The binder, a nanobody, covered a mostly helical surface near the C-terminus of the glutathione transferase GstA from Pseudomonadota. The helices and their adjoining loops presented a mixture of nonpolar, polar and charged side chains. All structures and changes in binding described here were computed rather than measured in the laboratory.

Target sequence: MKLYYSAGSCGLASQIALREAGQRFDLVAVDFRTKTTSEGDYLQVTPKGFVPALKLDDGDVITEGAVILQWIADRDPDAGLLPPFGTRQRYEALEWLNFVATDLHKNFAVMFSPVLDADSKARFAEKNLIGKFQYVDRHLSTRDYVLGGKFCVADGYLYNVLCWPGRVNLDATGYASIRNFMARMEQRPSVRASLKAEGLLS

Starting nanobody, numbered sequentially along the chain rather than by an antibody scheme: QLQLVESGGGLVQAGGSLRLSCTASGSTSLMGWFRQGPGKEREFVASITSIIGWTYYADSVKGRFTISRDNAKNTLYLQMNSLKSEDTAVYYCAATPLGERPDEFTHWGKGTRVTVSS

Co-folded model of the target and the binder:
Amino acid sequence: MKLYYSAGSCGLASQIALREAGQRFDLVAVDFRTKTTSEGDYLQVTPKGFVPALKLDDGDVITEGAVILQWIADRDPDAGLLPPFGTRQRYEALEWLNFVATDLHKNFAVMFSPVLDADSKARFAEKNLIGKFQYVDRHLSTRDYVLGGKFCVADGYLYNVLCWPGRVNLDATGYASIRNFMARMEQRPSVRASLKAEGLLS
Amino acid sequence: QLQLVESGGGLVQAGGSLRLSCTASGSTSLMGWFRQGPGKEREFVASITSIIGWTYYADSVKGRFTISRDNAKNTLYLQMNSLKSEDTAVYYCAATPLGERPDEFTHWGKGTRVTVSS
């Protein structure tokens, strides 16, 4: 399998999930400015032009980070990266994946926008992100991971988007449980290997 | 065994600035600063996660102190600005080694003294 990614972007979550599952994959870096890879035109892999994309061994391509994470987890259910299909706990995990993808990730995309000034971004963050951080911090105050005592792929996605506040000058100094979660995630071999592979850890 | 060595303490006038350093001998997941003033119990000052740099500050220092880390040198810093006499203390570097629960600081340096004169 091939994971198409860009360093410091949302492909980190998919990398973490692949390593947690012990699945074999190759990393292919995408240059977002040129839409190219070492293999050529990235738009030949996916016409959406976004990362991540997971190219399967049969040549099929799965896109959308939250969908890729479910596919990785369901390919090896014994790895325990999602609760079993049809259980209530499965839908709690899907709720977290959707929350991270929309309420955190999409709102961070606004904070990275080159067309908004700093004051507009600050007002946007106050209305759309700070309450979400407070919610996550409170939730993690009694849990090691979003579903409780056991890691799932939603934690990898949450970790990934929570790497971004410093890059958009968002004040993250008041969230002790998130701090503890971030440190806990960084102890996982999958997370450290993924950060190293992206050049974010030496 | 993880070892932590602080430096940068000294005498400084109120309103002044000082930078503390702490070099770690091994990998950590969380690092922080604590302080113990005369006749007081040891209190938390600031902490930072070792890779992404998520920070947390005690209310008494927020806005005046900045915690940071140089991963290449495995060194923790505390930039202390607008110092007050109540900041006078022995400052201790603390860490959680890789593989331990990050809710606990299990390793401590010997401390460095900061004296703020009026």

The starting nanobody served as the first working design. Each mutant was made from the working design and compared with it, and an edit was carried forward only if it improved the prediction.

The first mutant carried P102V, in the binder's third antigen-binding loop (CDR3), where the proline had rested against target A183 and R184. Predicted affinity went up, and the mutant became the working design. The valine kept both contacts and also reached target N180 and Q187. Its branched side chain may have fitted the helix surface better, or the loop may have benefited from losing the proline ring's constraint.

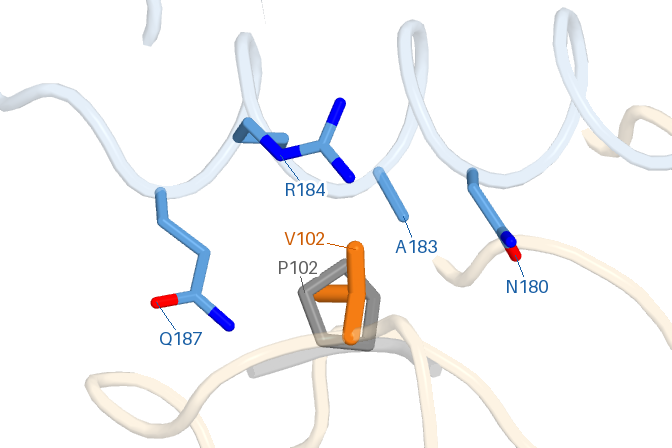
P102V is shown with the old side chain in gray, the new one in orange, and target N180, A183, R184 and Q187 in blue. Throughout, dashed lines are the polar contacts of just the one model drawn; the description keeps to bonds found in a majority of the models.

I51L altered a CDR2 isoleucine that lay against target E186, L195 and L201 and made a backbone hydrogen bond to E186. The prediction was that binding would be no different, so I51 stayed. Leucine preserved these interactions and added target R192, while nearby contacts shifted, including a new hydrogen bond from binder T49 to E186. The site seemed to accept either isomer, and the extra contacts brought no evident benefit.

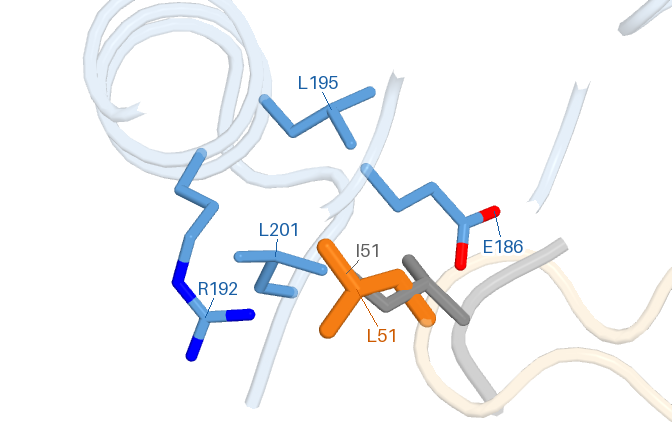
I51L is shown with target E186, R192, L195 and L201.

P97G replaced a CDR3 proline that only grazed target Q187. Modelled against the target, the mutant placed above the working design, and the edit was kept alongside P102V. The backbone of G97 now formed a hydrogen bond to Q187. Glycine can adopt conformations closed to proline, and that freedom probably let the loop settle more comfortably against the target.

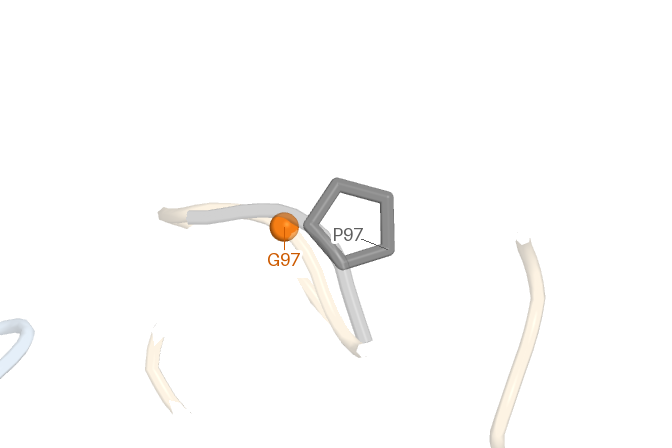
P97G is shown with no target residue close enough to be drawn.

E104K reversed the charge of a CDR3 residue that had no stable contact with the target. Predicted affinity stayed about the same, and the edit was set aside. The lysine found no steady partner either, which may explain why the charge mattered little. The hydrogen bond from binder G97 to target Q187 disappeared without apparent cost, a reason not to credit that bond alone for the gain from P97G.

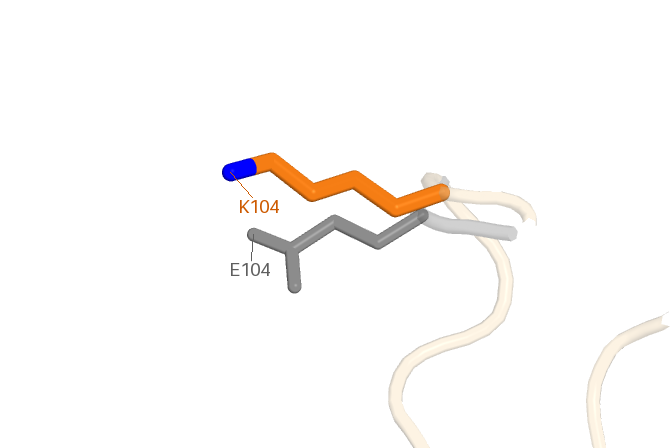
E104K is shown with no target residue near enough to appear.

R101L removed a CDR3 arginine that formed a salt bridge with target D144 but also lay near the positive charge of target R184. On this prediction, the edit would weaken binding, and R101 was retained. Leucine made no lasting contact with the target. The attraction to D144 was apparently worth more than any relief from repulsion by R184.

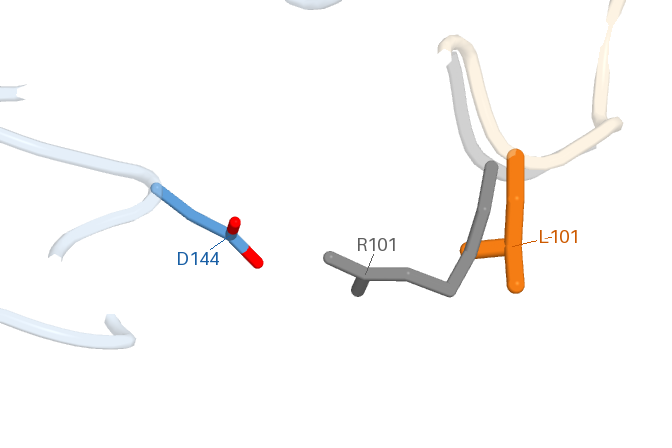
R101L is shown with target D144.

G99D put an acidic side chain on a CDR3 glycine whose backbone, in the working design, hydrogen-bonded to target Q187. The calculation placed this mutant above the working design, and G99D joined P97G and P102V. The aspartate lost the hydrogen bond and had no steady target contact, so the contacts did not explain the gain. An effect on the loop's shape or overall charge was possible.

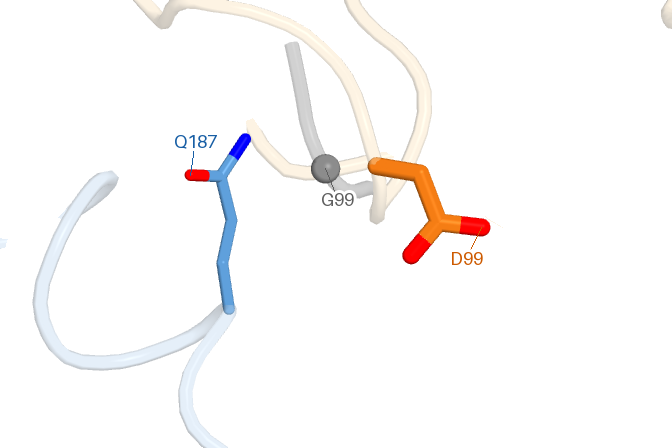
G99D is shown with target Q187.

S29L changed a CDR1 serine that sat against target Q187 and hydrogen-bonded to it. Predicted affinity fell sharply, and the edit was discarded. Leucine touched target E186 and Q187 but had no hydroxyl to make the bond. Although binder L98 gained a backbone hydrogen bond to Q187, G97 lost its own, W54 lost contact with target R179, and the salt bridge from R101 to target D144 broke. Such scattered losses suggested that the larger side chain had shifted the binder on the target.

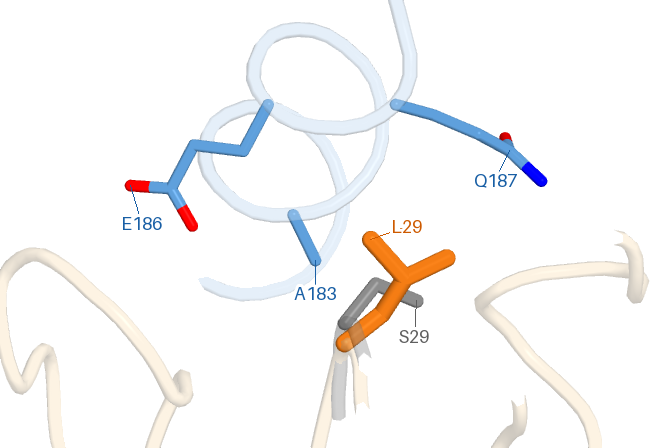
S29L is shown with target A183, E186 and Q187.

I52M exchanged a CDR2 isoleucine that contacted target C163 and M182 and made a backbone hydrogen bond to E186. Binding was predicted to be essentially unchanged, and the working design kept I52. Methionine reproduced all of these interactions, presumably because its flexible, nonpolar chain could adapt to the space the isoleucine had filled.

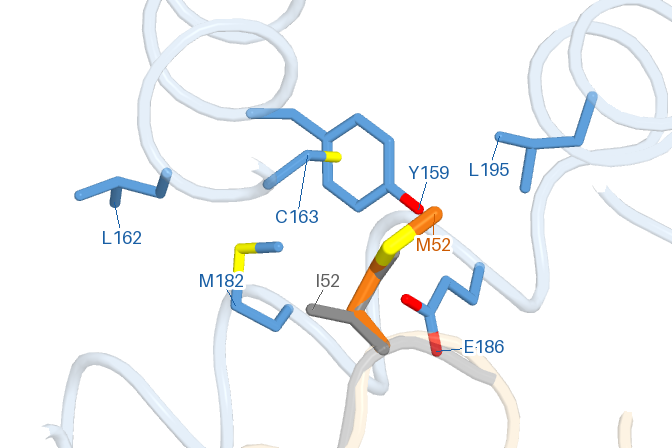
I52M is shown with target Y159, L162, C163, M182, E186 and L195.

Y56F took the hydroxyl from a binder tyrosine that lay across target G174, Y175, A176 and R179. The modelled mutant stood level with the working design and was not adopted. Phenylalanine lost the contact with Y175 but held the others. The aromatic ring therefore seemed to do the useful work, with little owed to the hydroxyl or to touching Y175.

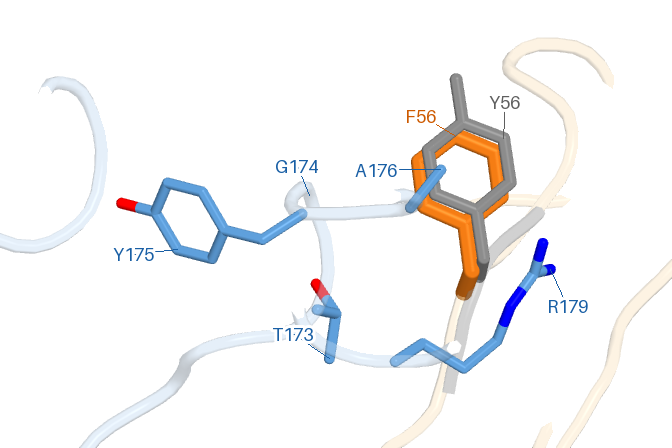
Y56F is shown with target T173, G174, Y175, A176 and R179.

T55G removed the side chain of a CDR2 threonine that just brushed target A172 and T173. Predicted affinity held about steady, so T55 remained. Glycine had the same marginal contacts, while binder S47 lost its packing against target R179. The threonine side chain probably contributed little to the interface.

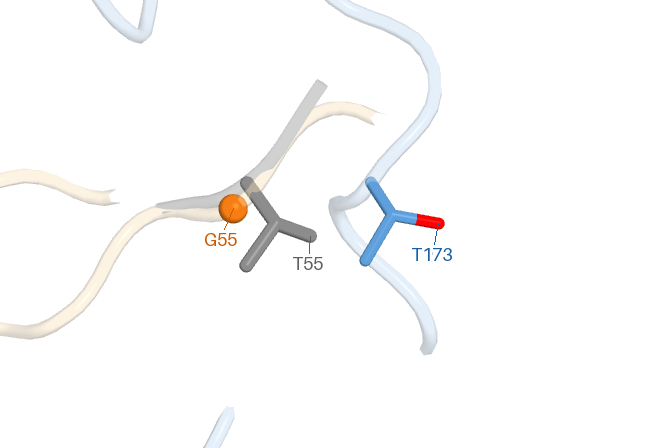
T55G is shown with target T173.

T49R introduced a long, positively charged side chain where a binder threonine had nestled against target R179 and A183. On this prediction, binding would be far weaker, and the edit was dropped. The mutant could not be placed reliably on the target, so its contacts were unknown. Crowding against the helix and repulsion from R179 were plausible causes, but both remained conjecture.

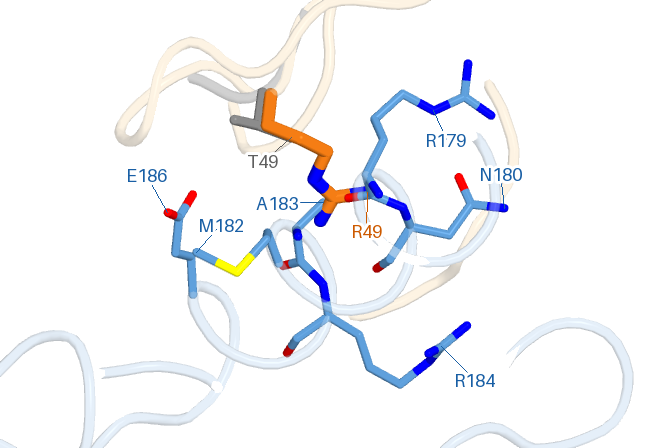
The T49R mutant is laid onto the earlier design's pose, with target R179, N180, M182, A183, R184 and E186.

I52L returned to the binder isoleucine that touched target C163 and M182 and bonded through its backbone to E186. The computed comparison put the mutant below the working design, which again kept I52. Leucine contacted target Y159 and C163 but lost both M182 and the hydrogen bond, and the contacts of binder I51 and L98 were rearranged. Since methionine had been tolerated, shape was a likelier cause than polarity. Leucine branches one carbon farther from the backbone than isoleucine, and may have fitted poorly where unbranched methionine could adjust.

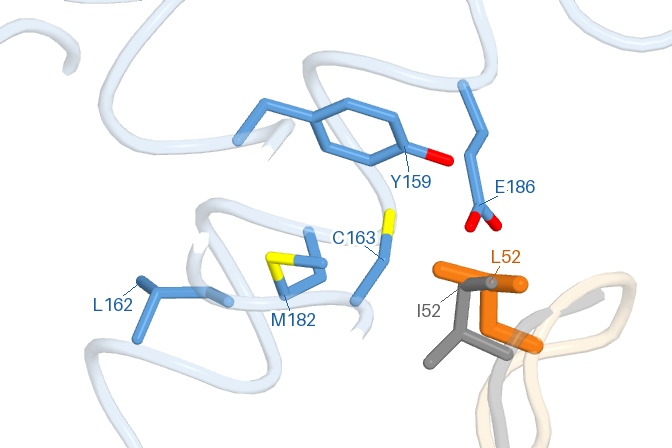
I52L is shown with target Y159, L162, C163, M182 and E186.

L30Y placed an aromatic ring at a binder position where leucine had leaned on target R179 and A183. Predicted affinity dropped steeply, and L30 was retained. Tyrosine still touched R179 and even hydrogen-bonded to it, but it lost A183, and binder Y56 parted from target Y175. The ring was probably too bulky for the space beside the helix, a cost that the new bond did not appear to repay.

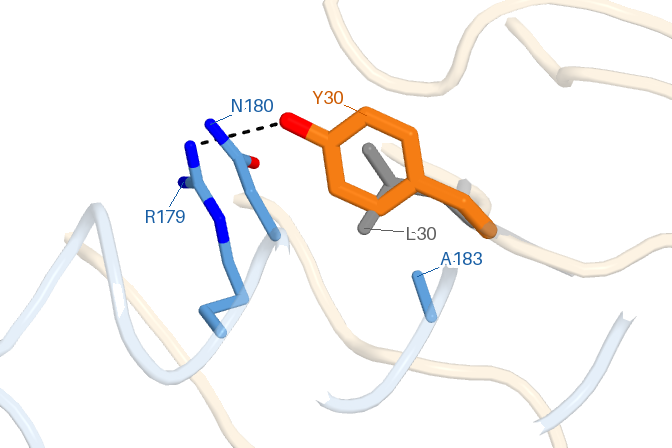
L30Y is shown with target R179, N180 and A183.

T96V swapped a hydroxyl for a methyl group on a CDR3 threonine at the fringe of target Q187. The edit was expected to make no real difference to binding and was not carried forward. Valine, which has nearly the same shape, remained just as peripheral, suggesting that the hydroxyl had no important role.

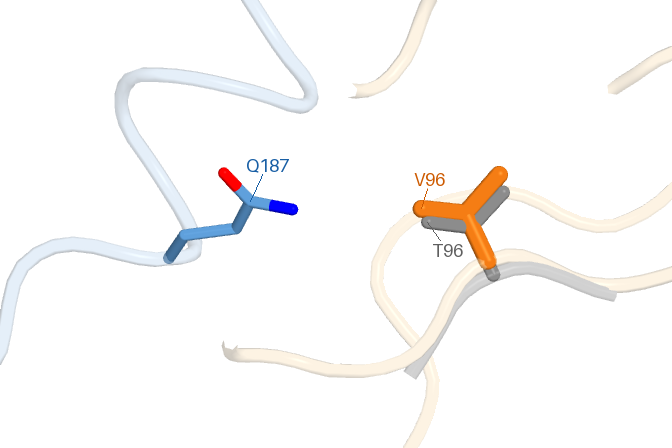
T96V is shown with target Q187.

W54L replaced a CDR2 tryptophan that lay among target L162, P165, A172, Y175, I178, R179 and M182 and hydrogen-bonded to the backbone of L162. Modelling placed the mutant far below the working design, and W54 stayed. Leucine reached only M182. Although hydrophobic, it has neither the breadth of the indole ring nor its hydrogen-bond donor, and it most likely left the pocket largely unfilled.

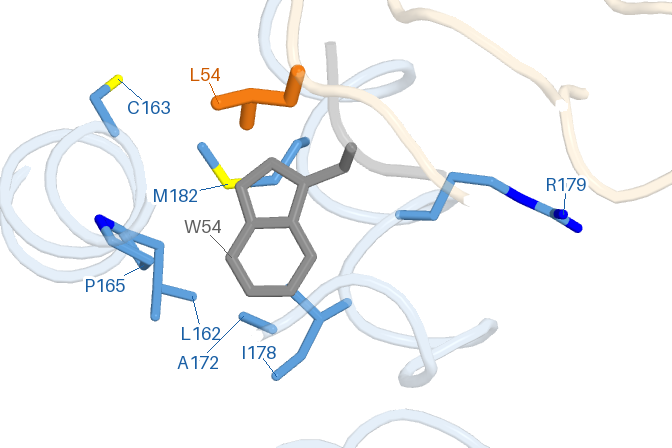
W54L is shown with target L162, C163, P165, A172, I178, R179 and M182.

S47Y enlarged a binder serine that touched target R179 and formed a hydrogen bond with it. Predicted affinity went down greatly, and the edit was rejected. Tyrosine kept both interactions, and the only loss was between binder Y56 and target Y175, a contact that Y56F had shed harmlessly. The contacts thus did not account for the decline, though the ring may have strained a closely fitted part of the interface.

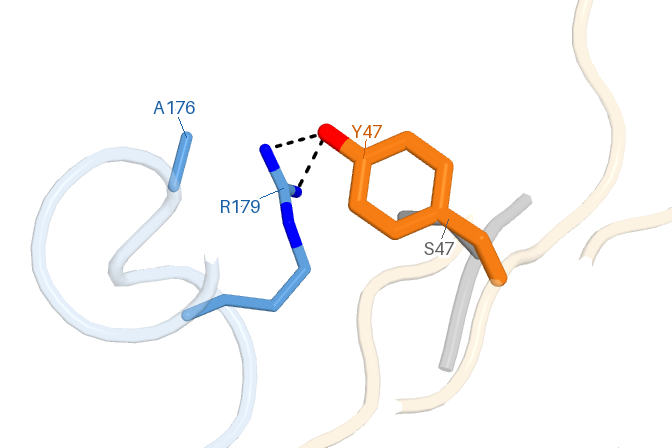
S47Y is shown with target A176 and R179.

The best design overall was the working design carrying P97G, G99D and P102V. It was predicted to bind far better than the starting nanobody, and its interface was modelled with confidence.

Final sequence: QLQLVESGGGLVQAGGSLRLSCTASGSTSLMGWFRQGPGKEREFVASITSIIGWTYYADSVKGRFTISRDNAKNTLYLQMNSLKSEDTAVYYCAATGLDERVDEFTHWGKGTRVTVSS

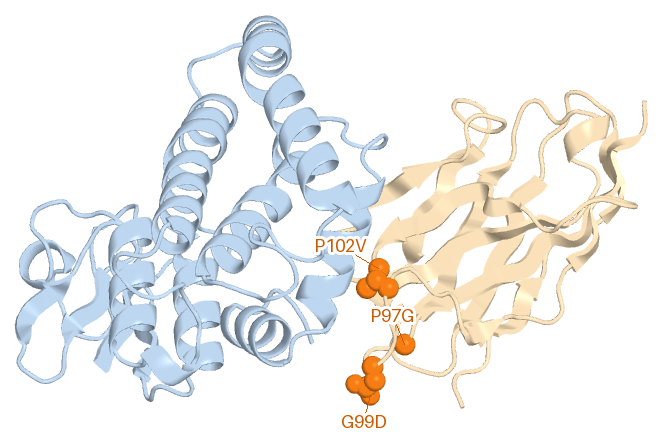
The whole final complex is shown with the target in pale blue, the binder in pale orange, and the side chains that differ from the start as orange spheres.

Taken together, the predictions favored a binder anchored by tryptophan at position 54, filling the pocket around target L162, I178 and M182. Beside it, position 52 suited isoleucine or methionine but not leucine. Position 51 accepted isoleucine or leucine, and position 56 either tyrosine or phenylalanine. Facing the target helix that bears R179, A183 and Q187, the predictions favored the binder's small polar S29, S47 and T49 and its aliphatic L30. The larger residue tried at each of these positions was heavily penalized, even when it kept or added a hydrogen bond.

In CDR3, the predictions favored an arginine at 101 to pair with target D144, together with glycine at 97, aspartate at 99 and valine at 102. Positions 55, 96 and 104 were indifferent to the edits tried. The features to avoid, on this computed evidence, were proline at 97 or 102, loss of the salt bridge, a smaller side chain in the tryptophan pocket, and added bulk where the binder already lay close against the helix.